Binding an N-acetyltransferase with a nanobody

A surface that mixes hydrophobic side chains, exposed backbone and charges of both signs poses a chemical problem: a binder must cover the nonpolar parts while offering partners to the polar groups it takes out of water. The target here, an N-acetyltransferase, presented such a surface, built from helices, strands and loops.

Target sequence: MNIDSLMIDEISELYKSVGWTNYTKDTARLARAFEQSESLIKRNGEGKIIGIVRWITDFATIAFIQDILIHPRYQRQGIGKVLLNEALEKITSYGPVQIELLTDDTEKTKKFYESVGFVQVKEMGGISYVIDTRRKKVLFGNDK

Starting nanobody sequence: EVQLVESGGGLVQAGGSLRLSCVASGITIENDFLAWYRQPPGNERDWVATIYKSTLVYADSVKGRFTVSRDNAKNTLYLQMNSLEPEDTATYYCWDLDNDIWGQGTLVTVSS

Residues are numbered sequentially along each chain, not by an antibody scheme. All structures and binding effects described here were computed predictions, not measurements. Each design added a mutation to the running best, which at first was the starting nanobody.

Design 1. For the F33->Y variant, the predicted strength of binding shrank. The binder's F33, in CDR1, had rested against I79 and V82 of a target helix. Tyrosine kept only the V82 contact, while the binder's Y52 gained a hydrogen bond to target E86. The added hydroxyl may have been poorly accommodated beside these nonpolar side chains. F33 stayed.

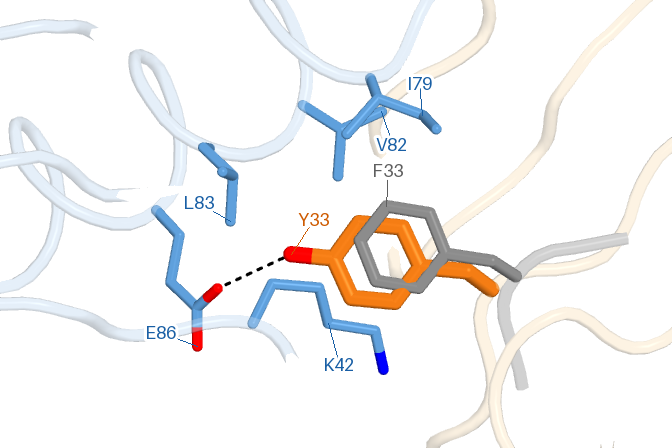
F33->Y near target I79, V82 and E86, with the old side chain gray, the new one orange and target residues blue. Dashes in these pictures mark polar contacts in a single prediction; the text counts only contacts that most of the models share.

Design 2. Once T50->Q was introduced, the binder was predicted to hold the target far more loosely. T50, in CDR2, had made a hydrogen bond to the backbone of target Q77. With glutamine, the complex could not be modelled reliably. Glutamine can form hydrogen bonds too, but its polar end lies farther out, which probably suited this close approach badly. T50 was kept.

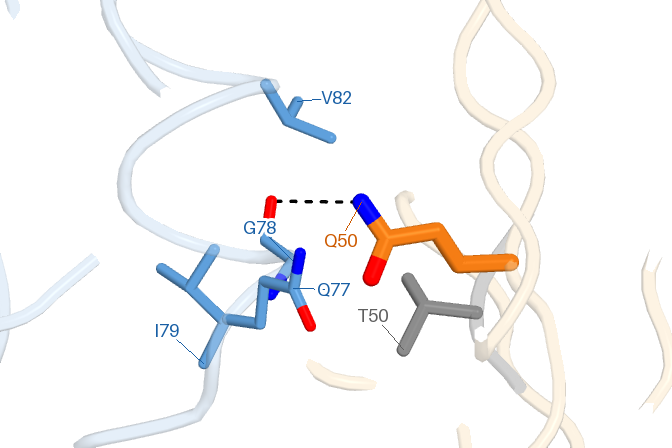
T50->Q beside target Q77, G78 and I79.

Design 3. Predicted binding strength for the F33->R variant seemed far lower than for the running best. Phenylalanine's contacts with target I79 and V82 gave way to no dependable binding geometry at all. A long, positively charged side chain was presumably costly to bury against that hydrophobic patch, especially with target K42 nearby. The mutation was discarded.

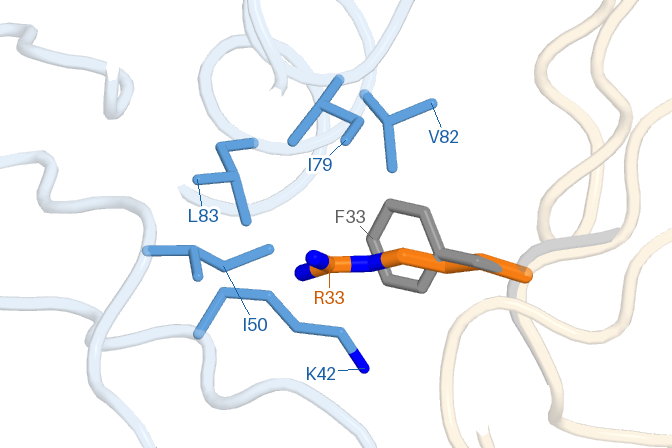
F33->R laid onto the earlier design's pose, near target K42, I79 and V82.

Design 4. Benchmarked against the running best, the D100->S variant ranked higher for predicted binding. D100, in CDR3, had held a negative charge close to target E46. Serine removed that pairing, settled against target G45 and formed a hydrogen bond with its backbone. The binder's framework residue W47 also gained a bond to the backbone of target Q77. Relief of repulsion and the new bonds could each have contributed. This became the running best.

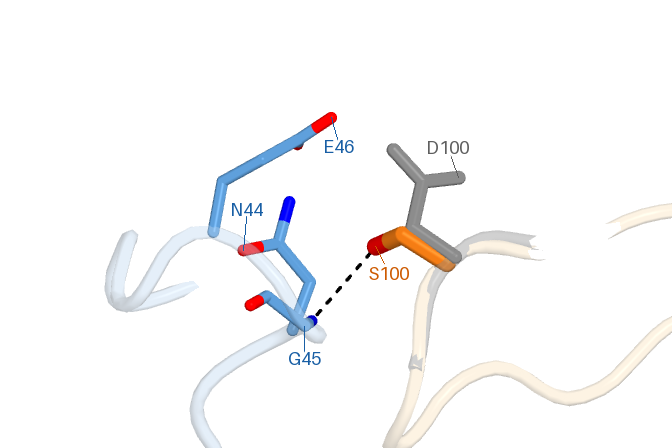
D100->S beside target N44, G45 and E46.

Design 5. The sequence containing K53->G was predicted to bind the target with about unchanged tightness. K53, in CDR2, had lain against target E86 and formed a salt bridge with it, whereas glycine made no lasting contact. An exposed ion pair often earns little, because water solvates the separated charges well, and that may have applied here. With no gain to carry forward, K53 remained.

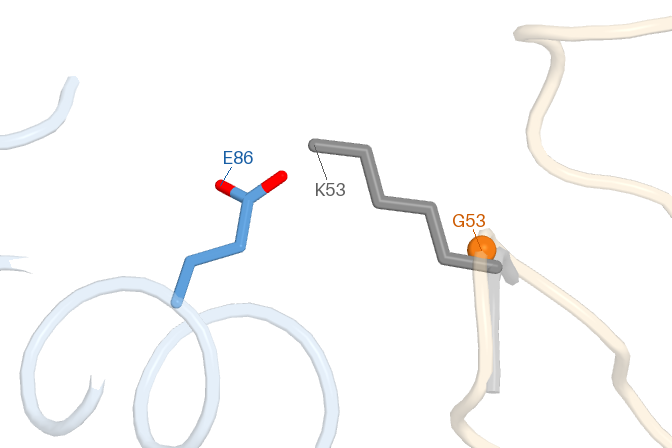
K53->G opposite target E86.

Design 6. The next mutation evaluated was D98->E, and the result was a looser predicted binder than the running best. D98, in CDR3, had formed a salt bridge with K42 on a target strand, and glutamate formed it too. The contacts therefore did not explain the decline. Possibly the extra methylene made the same pairing more strained. Aspartate was retained.

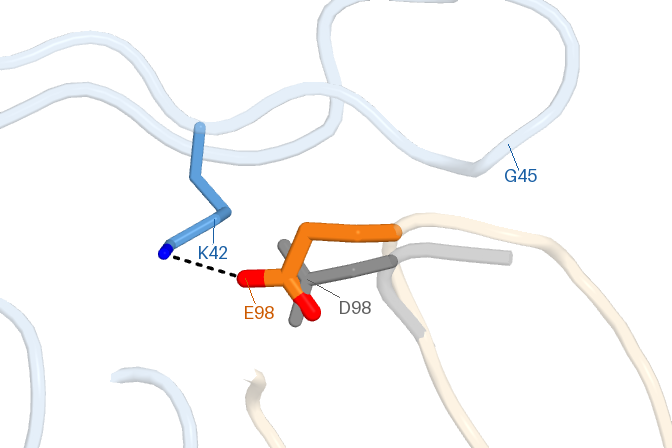
D98->E near target K42 and G45.

Design 7. For the L56->K variant, the computed strength of binding grew. L56, in CDR2, had only grazed target K81, and lysine had no persistent contact with the target. Elsewhere, the binder's F33 lost a contact with target G78. Neither change accounted for the gain, though lysine generally suits a solvent-facing position better than leucine does. K56 joined S100 in the running best.

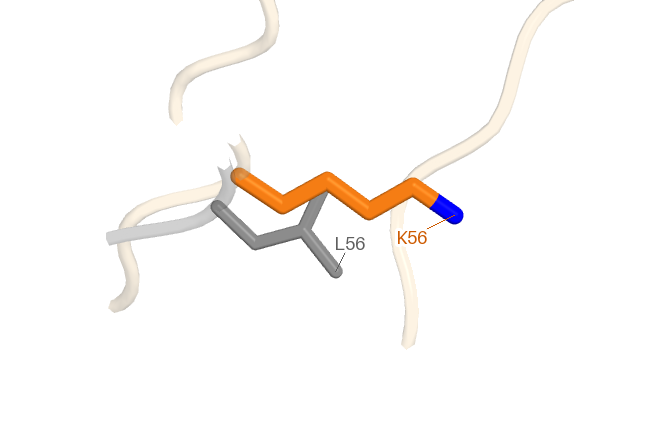
L56->K, with no target residue close enough to be drawn.

Design 8. With D98->T in place, the binder was expected to bind the target much more loosely. Aspartate had supplied the negative partner for target K42, and neutral threonine could not. The variant had no trustworthy modelled arrangement, so its contacts were unknown. Comparison with the milder decline for glutamate suggested that charge mattered greatly here. D98 stayed.

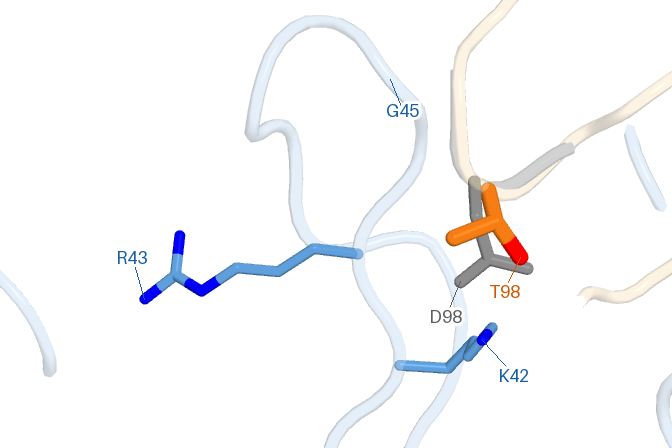
D98->T laid onto the earlier design's pose, near target K42, R43 and G45.

Design 9. Binding strength for the S100->A variant was modelled as lower than for the running best. Alanine still touched target G45 but, lacking a hydroxyl, lost the hydrogen bond to its backbone. Since both residues are small and uncharged, the comparison suggested that serine offered something beyond removing the original repulsion: its hydrogen bond was useful in itself. S100 was kept.

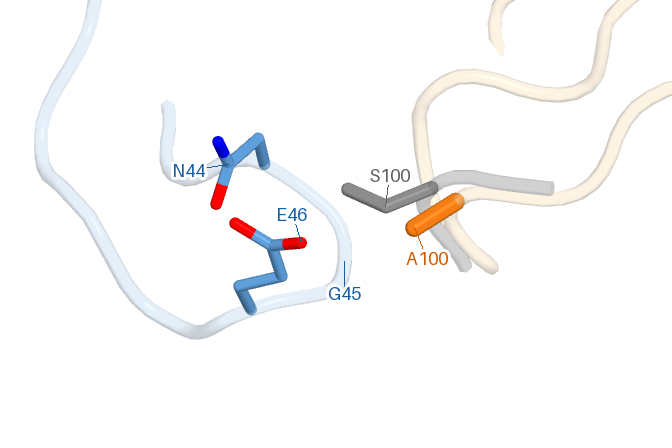
S100->A beside target N44, G45 and E46.

Design 10. Set against the running best, the L97->G variant ranked far lower for predicted binding. L97, in CDR3, had nestled against target N44 and Y74, and its backbone had bonded to that of target G45. With glycine, no convincing complex emerged. Removing the side chain probably left a gap and loosened the loop that presented the backbone bond. The mutation was dropped.

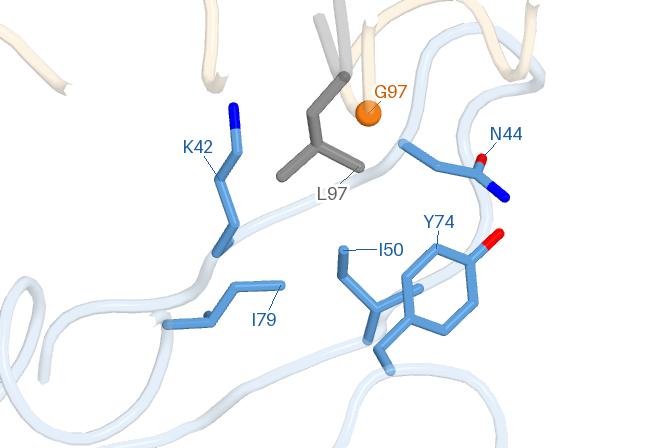
L97->G among target K42, N44, I50, Y74 and I79.

Design 11. The sequence containing S100->Y bound the target far more loosely in the prediction. Tyrosine spread across target N44, G45 and E46, but serine's hydrogen bond to the G45 backbone disappeared. Broader contact was thus no guarantee of a better interface. The ring probably carried its hydroxyl too far out to bond and may have crowded the loop. Serine remained.

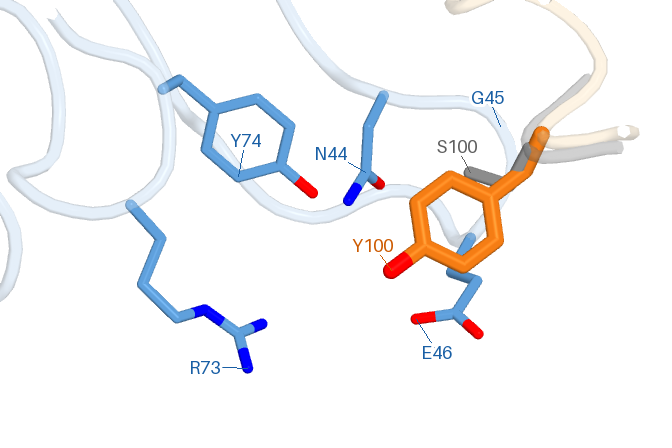
S100->Y near target N44, G45, E46 and Y74.

Design 12. Evaluation of F33->I gave a far tighter predicted binder than the running best. By this stage F33 touched target K42, I79 and V82, and isoleucine kept K42 and V82, so no new contact explained the gain. Tyrosine had also lost I79, with the opposite outcome, so that contact seemed not to be decisive. A compact, nonpolar side chain plausibly fitted better than a ring or a long cation. I33 was carried forward.

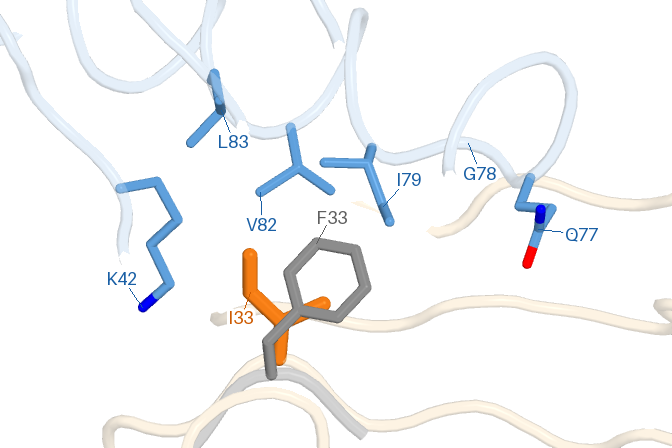
F33->I near target K42, I79 and V82.

Design 13. For the T50->D variant, the predicted strength of binding fell sharply. Threonine's hydrogen bond to the backbone of target Q77 was given up, and the variant could not be placed reliably. Aspartate is short, but it normally cannot donate a hydrogen bond and is expensive to take out of water. Together with glutamine, it suggested that this position needed both a short reach and a neutral polar group. T50 stayed.

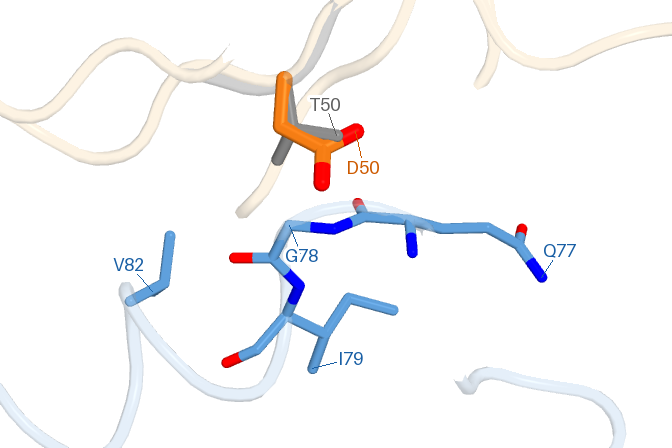
T50->D laid onto the earlier design's pose, beside target Q77, G78 and I79.

Design 14. Once S100->T was made, the binder was predicted to bind the target about as before. Threonine preserved the hydrogen bond to the backbone of target G45, although it lost serine's snug contact with that residue. Alanine had kept the contact and lost the bond, so a hydroxyl close to the main chain appeared to be the more valuable feature. The running best kept S100.

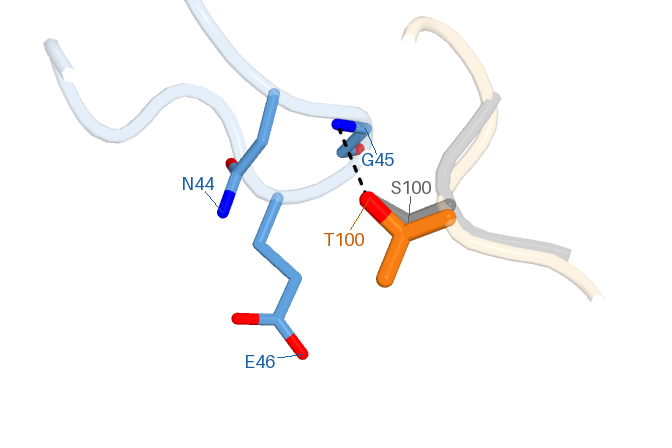
S100->T beside target N44, G45 and E46.

Design 15. Computed binding strength for the D98->Y variant was far lower than for the running best. Tyrosine retained the backbone hydrogen bond that D98 now made with target G45, but lost the salt bridge to target K42. The binder's L97 also parted from K42, and its K53 lost both contact and salt bridge with target E86. As with threonine, the missing charge was a likely cause, perhaps compounded by bulk. D98 was retained.

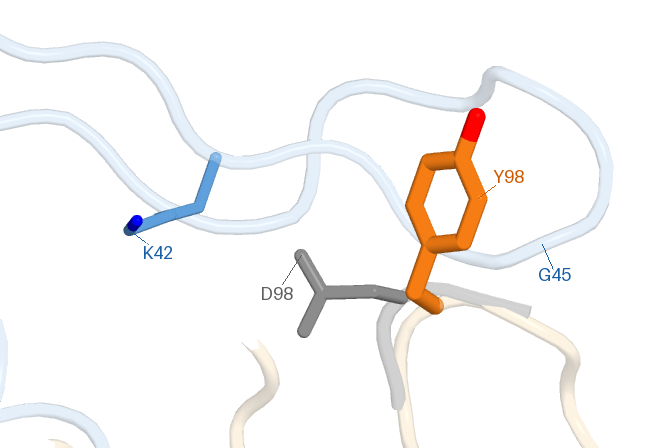
D98->Y near target K42 and G45.

Design 16. Compared with the running best, the Y52->S variant ranked about equally for predicted binding. Y52, in CDR2, had leaned on target V82 and E86, and serine reached only V82. The binder's K53 lost its contact and salt bridge with E86, while its S54 gained a hydrogen bond to target E89. The new bond may have offset the losses, or E86 may have contributed little, as K53->G had suggested. Y52 remained.

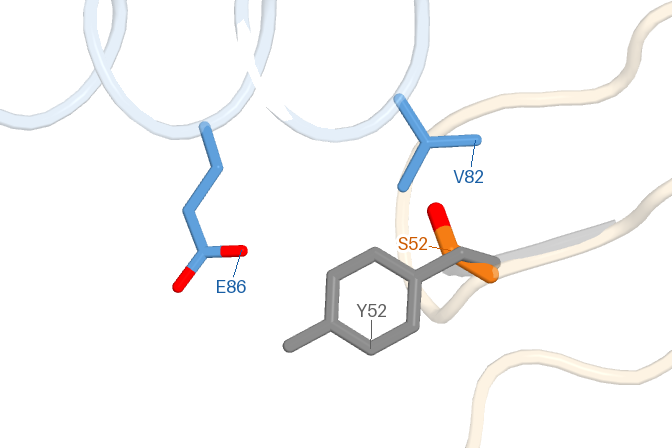
Y52->S near target V82 and E86.

The best design overall was design 12, which carried F33->I + L56->K + D100->S. It was predicted to bind far better than the starting nanobody, and its interface was modelled with confidence.

Final nanobody sequence: EVQLVESGGGLVQAGGSLRLSCVASGITIENDILAWYRQPPGNERDWVATIYKSTKVYADSVKGRFTVSRDNAKNTLYLQMNSLEPEDTATYYCWDLDNSIWGQGTLVTVSS

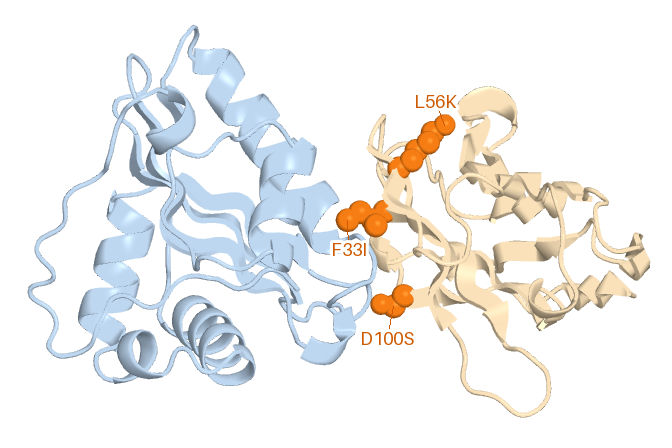
The whole final complex, with the target pale blue, the binder pale orange and the side chains that differ from the start as orange spheres.

At the target's K42 and the loop that follows it, the predictions favored three CDR3 features: leucine at 97 to cover N44, I50 and Y74, aspartate at 98 to pair with K42, and serine or threonine at 100 to bond with the G45 backbone. They disfavored glycine at 97, a longer acid or an uncharged residue at 98, and an acid, a bulky ring or the lack of a hydroxyl at 100.

Around target Q77 and V82, they favored threonine at binder position 50, over longer or charged alternatives, and compact, hydrophobic isoleucine at 33, over aromatic rings and especially arginine. The binder's Y37, W47, T55, V57 and W95 also contacted the target but were never varied. Positions 52 and 53, facing target E86, each tolerated a small residue, and lysine was preferred at 56 for reasons the contacts left open. Overall, the predictions favored well-fitted nonpolar side chains, short hydroxyl groups at exposed backbone and a closely matched partner for K42.